Researcher: The surface the binder covers is largely helical, with exposed hydrophobic side chains among charged ones. It belongs to a bacterial STAS/SEC14 domain-containing protein.

The target sequence is: MVERIRFIKHAGRDILLLDFSNFNADDFFEAIDFAKDVIASQPEKSLLTLTDVTGARFDKYVTMELKEFASHNKPYVKAAAVVGVKGLKEVILNTIMLFSQRKFHAFDSIEDAKEWLTKN

The starting design, an 81-residue minibinder, is: QAEFSERNEWLRRHFRRYRRYRRRRPRRRRKRRRGRGRGREFRRVFRLMLKEFKSSDPESRALLLFLFRMVLREFRRRRSQ

How do they meet?

Modeller: The binder's first helix lies against the target's N-terminal region, while its second and third cover the target from Phe58 to Lys67 and from Gly87 to Gln101. All structures and outcomes here are computed predictions, untested by experiment. Each trial is compared with the template, the best design so far.

Researcher: The first trial changes the binder's arginine 7 to alanine, tryptophan 10 to glutamine, methionine 70 to glutamine and glutamate 74 to valine. What happens?

Modeller: It ranks worse. In the first helix, Ala7 loses the salt bridge to target Asp14, and Gln10 leaves target Ser41. In the third, Gln70 and Val74 still touch target Phe99, but methionine's contacts with target Met64 and Lys67 disappear. Any of these losses could matter.

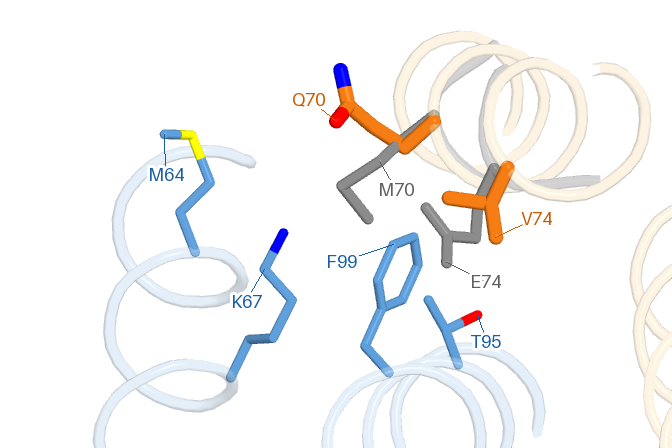
Methionine 70 to glutamine and glutamate 74 to valine, with old side chains gray, new ones orange, and target Met64, Lys67, Thr95 and Phe99 blue. Dashes in these pictures mark polar contacts in a single prediction; some don't hold up in repeat predictions, and the text doesn't count them.

Researcher: What about glutamate 3 to leucine, tyrosine 18 to glutamine, glutamate 52 to aspartate and phenylalanine 66 to alanine?

Modeller: That set is expected to hurt. The shorter Asp52, in the second helix, loses glutamate's hydrogen bond to the backbone of target Leu88. Ala66 no longer reaches target Met64, and Gln18 gives up a hydrogen bond to target Asp33. Lost reach is a plausible common cause.

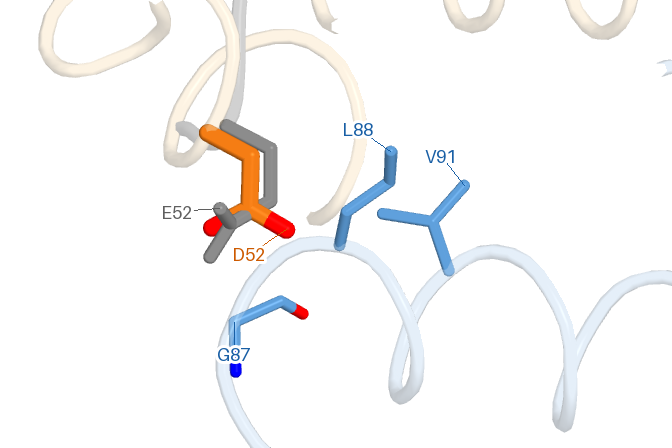
Glutamate 52 to aspartate, beside target Gly87, Leu88 and Val91.

Researcher: And arginine 29 to leucine, leucine 48 to tyrosine, glutamate 59 to lysine and phenylalanine 66 to tyrosine?

Modeller: This design is predicted to bind much more weakly. Tyr48 keeps leucine's contacts with target Glu90 and Asn94 and adds Val91, while Tyr66 loses target Met64. The other positions have little contact before or after, so the size of the drop is poorly explained.

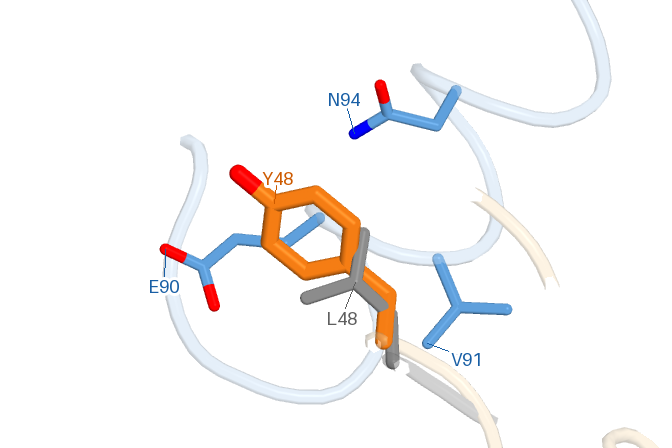
Leucine 48 to tyrosine, with target Glu90, Val91 and Asn94.

Researcher: In the binder's loop, what of arginine 25 to histidine, proline 26 to serine and arginine 32 to leucine?

Modeller: The ranking is essentially unchanged, and the template stays. Replacing Arg32 removes a positive charge near target Lys67 but also a contact with target Phe99, effects that may cancel.

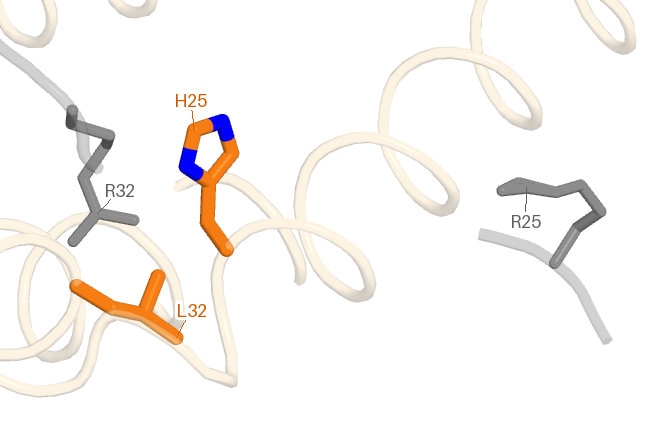
Arginine 32 to leucine and arginine 25 to histidine, with the old binder laid onto the new pose and no target residue close enough to draw.

Researcher: How do tyrosine 18 to isoleucine, glycine 37 to arginine, valine 45 to isoleucine and leucine 72 to phenylalanine fare?

Modeller: Together they rank better, and all enter the template. Ile45 keeps valine's contact with target Asn94 and also reaches Leu98, so its extra carbon may bury more hydrophobic surface. Ile18 drops tyrosine's contacts, other first-helix contacts fade, and Arg37 and Phe72 make no lasting contact. No single change can take the credit.

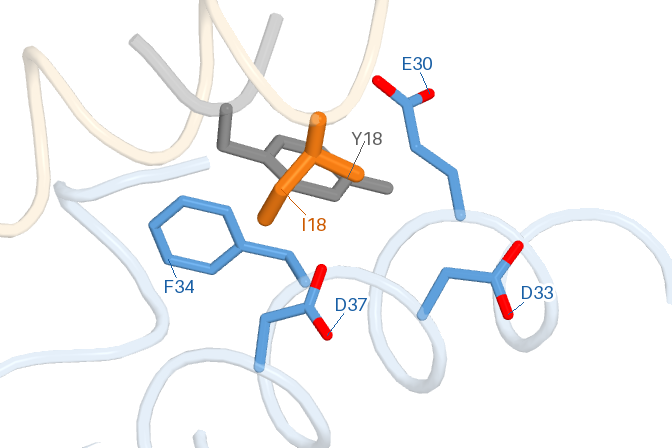
Tyrosine 18 to isoleucine, with target Glu30, Asp33, Phe34 and Asp37.

Researcher: What follows from arginine 7 to tyrosine, leucine 11 to tryptophan and leucine 48 to tryptophan?

Modeller: They are predicted to destabilize the complex. Binder positions 7 and 11 are already off the target in this template and remain so. Trp48 keeps target Glu90 but loses Asn94 as the binder shifts, perhaps because the large ring fits less well than leucine.

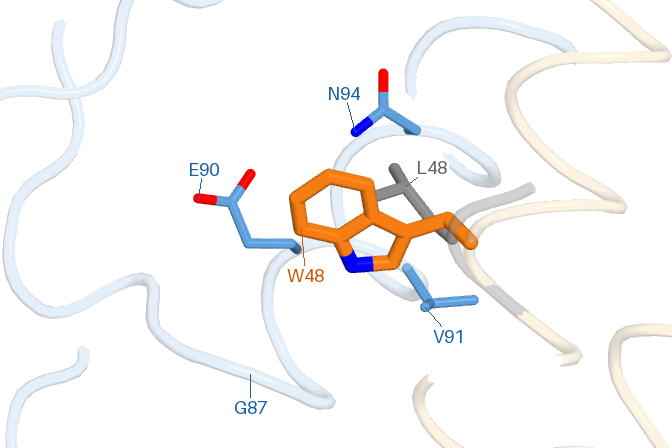
Leucine 48 to tryptophan, with target Gly87, Glu90, Val91 and Asn94.

Researcher: And phenylalanine 4 to tyrosine, arginine 44 to threonine, phenylalanine 66 to leucine and valine 71 to isoleucine?

Modeller: Weaker binding is predicted. Short, neutral Thr44 loses arginine's salt bridge to target Glu90 and hydrogen bond to Asn94, and Leu66 loses target Met64. These losses seem to outweigh Ile71's new contact with target Thr95. Binder position 4 stays outside the interface.

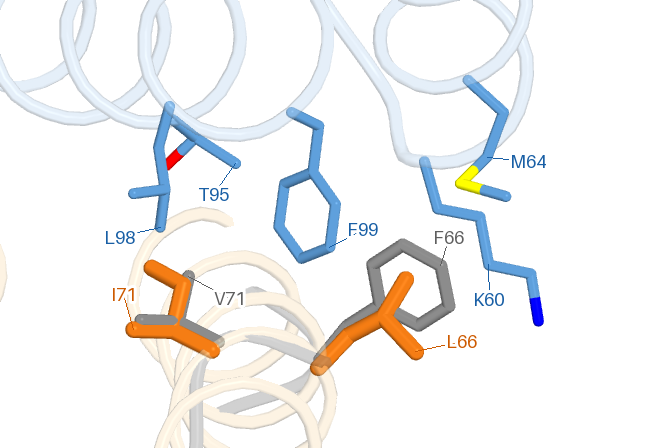
Valine 71 to isoleucine and phenylalanine 66 to leucine, with target Lys60, Met64, Thr95, Leu98 and Phe99.

Researcher: What about glutamate 41 to glutamine, lysine 51 to arginine and arginine 78 to valine?

Modeller: This design is predicted to bind more tightly and becomes the template. Gln41 rests against target Leu98, which glutamate only grazes, and a neutral amide may be easier to place beside leucine. Arg51 forms a salt bridge to target Glu90 that lysine lacks in the previous template, while Val78 gives up only marginal contacts. Either gain could contribute.

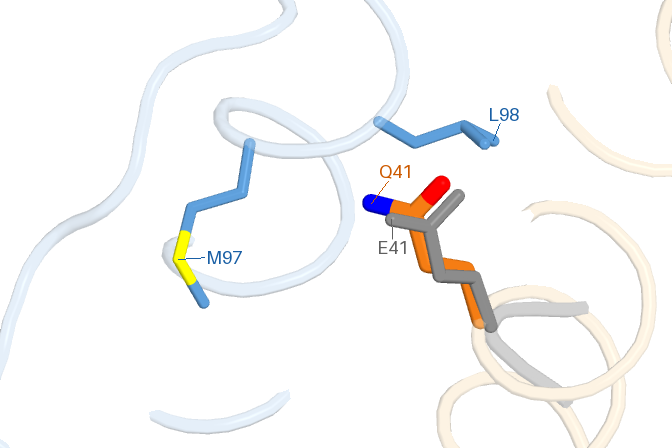
Glutamate 41 to glutamine, beside target Met97 and Leu98.

Researcher: How does the trial with arginine 51 to tyrosine, glutamate 52 to aspartate and leucine 63 to tyrosine go?

Modeller: It ranks far worse. Tyr51 cannot keep the salt bridge to target Glu90, and Asp52 again loses the backbone hydrogen bond to target Leu88. Tyr63 gains hydrogen bonds to the target's Thr63 and Asp59 backbone, which apparently do not compensate.

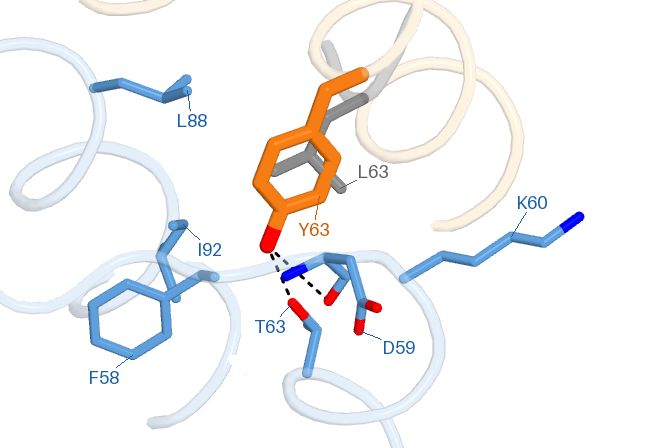
Leucine 63 to tyrosine, among target Phe58, Asp59, Lys60, Thr63, Leu88 and Ile92.

Researcher: And arginine 44 to glutamine, arginine 51 to lysine, phenylalanine 66 to tyrosine and leucine 67 to arginine?

Modeller: These are expected to hurt badly. The binder cannot be placed reliably, so its new contacts are unknown. In the template, both arginines pair with target Glu90 and Leu67 sits against target Ile92. Disturbing those pairs while putting a charge at a hydrophobic contact is a likely cause.

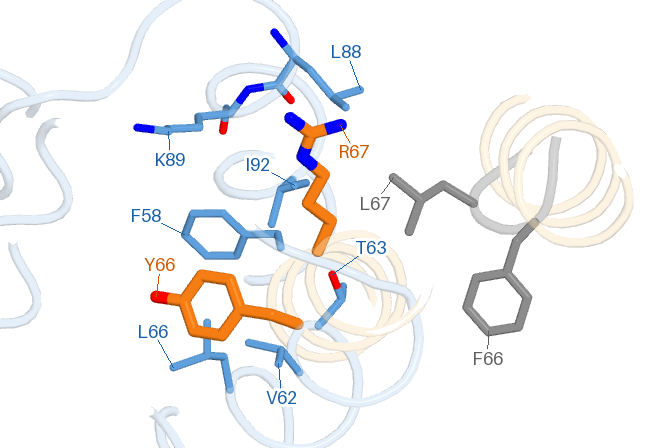
Leucine 67 to arginine and phenylalanine 66 to tyrosine, laid onto the template's pose near target Phe58, Thr63, Leu88 and Ile92.

Researcher: What of methionine 49 to glycine, phenylalanine 66 to methionine, valine 71 to leucine and glutamate 74 to threonine?

Modeller: The prediction is a strongly destabilized complex. Gly49 has no side chain to cover target Val91 and may loosen its own helix. Met66 loses target Met64, and Leu71 trades target Thr95 and Leu98 for Phe99, which Thr74 still touches. Binder Arg44 also loses its salt bridge.

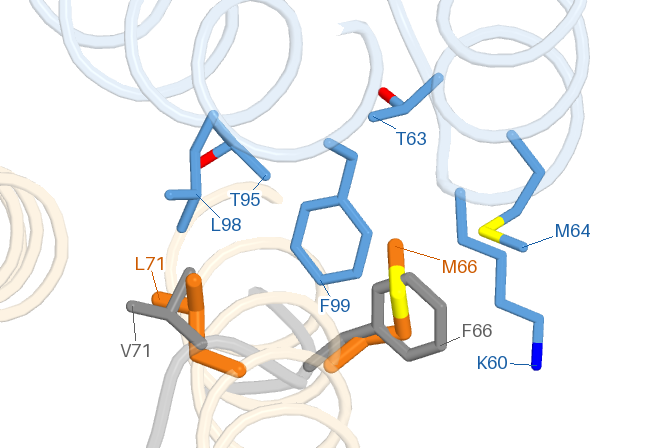
Valine 71 to leucine and phenylalanine 66 to methionine, with target Lys60, Met64, Thr95, Leu98 and Phe99.

Researcher: How about phenylalanine 42 to lysine, arginine 51 to asparagine and leucine 63 to lysine?

Modeller: That ranks far worse, with no trustworthy arrangement of the complex. The template's Phe42 covers target Leu98 and its Leu63 meets target Phe58, sites where burying a charge is probably costly. Neutral Asn51 also cannot form a salt bridge with target Glu90.

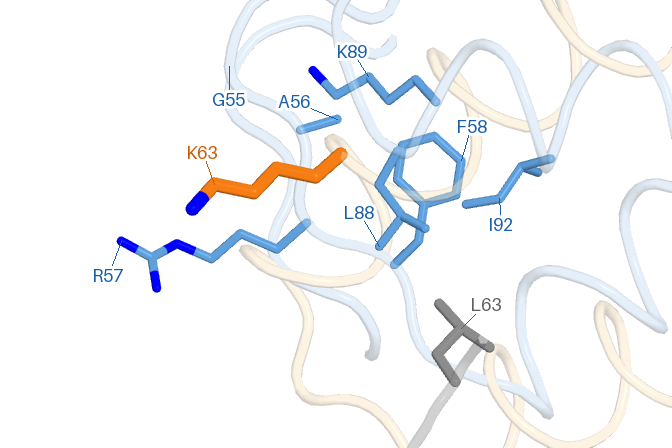
Leucine 63 to lysine, laid onto the template's pose near target Arg57, Phe58, Leu88, Lys89 and Ile92.

Researcher: And isoleucine 45 to lysine, leucine 48 to histidine, glutamate 52 to glutamine and methionine 70 to tryptophan?

Modeller: Binding is predicted to be much weaker, and the placement is too uncertain to read. The template's Ile45, Leu48 and Glu52 line the target from Gly87 to Leu98, and its Met70 touches target Met64 and Phe99. Added polarity at binder positions 45 and 48, or bulk at 70, may spoil that fit.

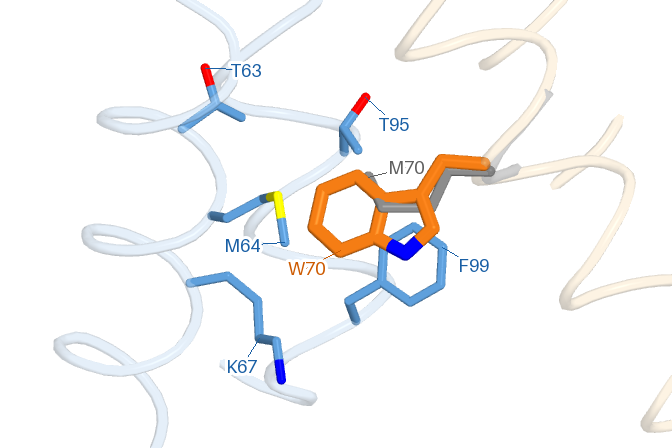
Methionine 70 to tryptophan, with target Thr63, Met64, Lys67, Thr95 and Phe99.

Researcher: What comes of glutamine 41 to glutamate, leucine 48 to phenylalanine, leucine 64 to isoleucine and glutamate 74 to asparagine?

Modeller: The combination is expected to hurt greatly. Glu41, Phe48 and Asn74 keep the same partners, but Ile64 loses target Val91. The binder shifts, its Arg44 loses target Glu90, and its Glu52 comes near that same acid. Altered shape may thus turn attraction into repulsion.

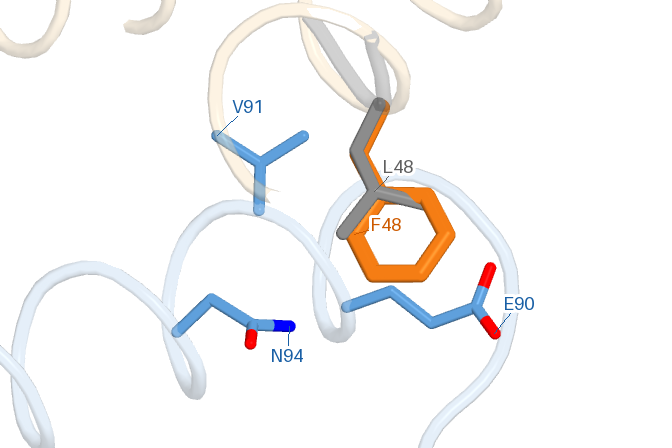
Leucine 48 to phenylalanine, with target Glu90, Val91 and Asn94.

Researcher: What about arginine 51 to leucine, leucine 63 to isoleucine and glutamate 74 to isoleucine?

Modeller: This trial ranks far worse, and the binder sits differently. Leu51 loses the salt bridge to target Glu90, Ile63 exchanges target Phe58 and Lys60 for Leu88, and Ile74 stays on target Phe99. The lost charge or the altered branching could be responsible.

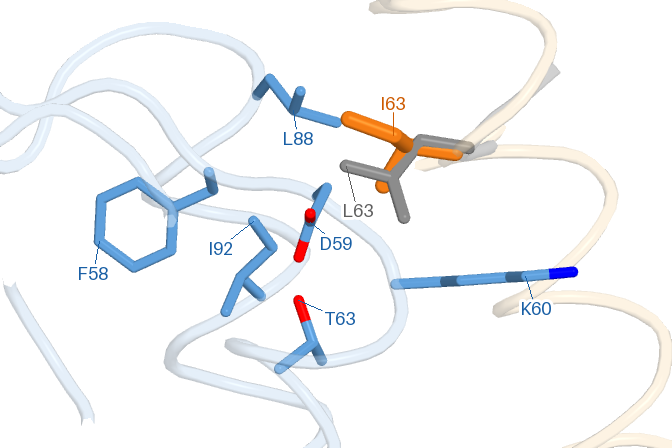
Leucine 63 to isoleucine, among target Phe58, Asp59, Lys60, Thr63, Leu88 and Ile92.

Researcher: And isoleucine 45 to phenylalanine, glutamate 52 to tyrosine and leucine 63 to glycine?

Modeller: They are predicted to destabilize the complex severely. Phe45 reaches target Val91 and Tyr52 hydrogen-bonds to target Glu90, but Gly63 loses all of leucine's contacts. Binder Arg44 loses its polar bonds and binder Met49 leaves target Val91, suggesting that the rings gain contacts at their neighbours' expense.

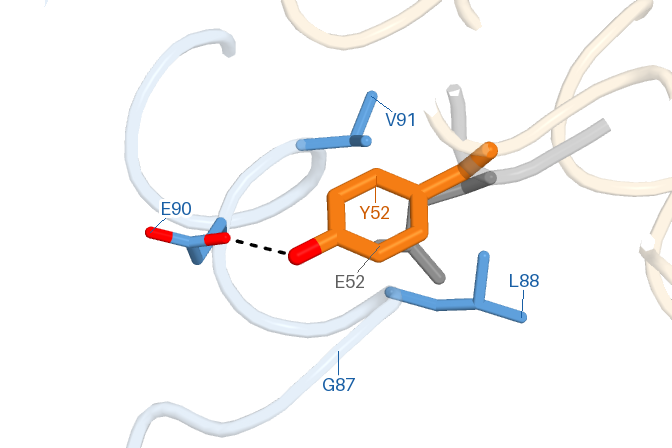
Glutamate 52 to tyrosine, with target Gly87, Leu88, Glu90 and Val91.

Researcher: Which design is best overall?

Modeller: The template from the eighth trial, which ranks better than the start: QAEFSERNEWLRRHFRRIRRYRRRRPRRRRKRRRGRRRGRQFRRIFRLMLREFKSSDPESRALLLFLFRMVFREFRRVRSQ

It carries Ile18, Arg37, Gln41, Ile45, Arg51, Phe72 and Val78. Its confidently predicted interface comes from the second and third helices, without the first.

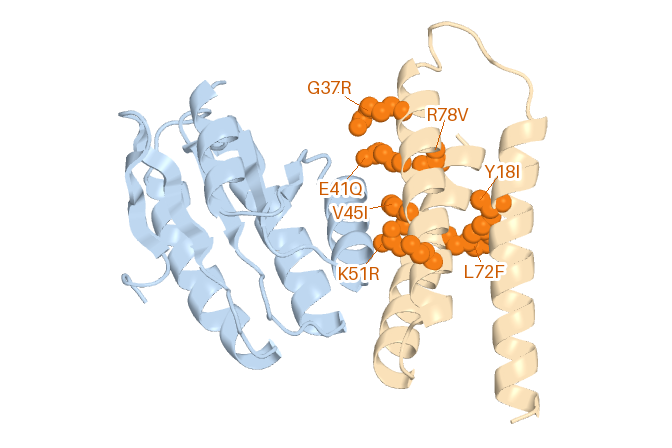
The whole final complex, with the target pale blue, the binder pale orange and side chains that differ from the start as orange spheres.

Researcher: What does this target want from a binder?

Modeller: Because the changes come in groups, each preference is an inference. The predictions favor hydrophobic cover along the target from Leu88 to Phe99, supplied by the binder's Phe42, Ile45, Leu48, Met49, Leu64, Leu67, Met70 and Val71. They also favor binder Leu63 against target Phe58, and Phe66 against target Met64, a contact that no replacement is seen to keep.

Around that core, they favor long polar side chains: Arg44 and Arg51 pairing with target Glu90, Glu52 reaching the backbone of target Leu88, and neutral Gln41 beside target Leu98. They disfavor designs with charges at binder positions 42, 45, 63 or 67, glycine at 49 or 63, rings at 48, a shorter acid at 52, or the loss of either arginine facing target Glu90.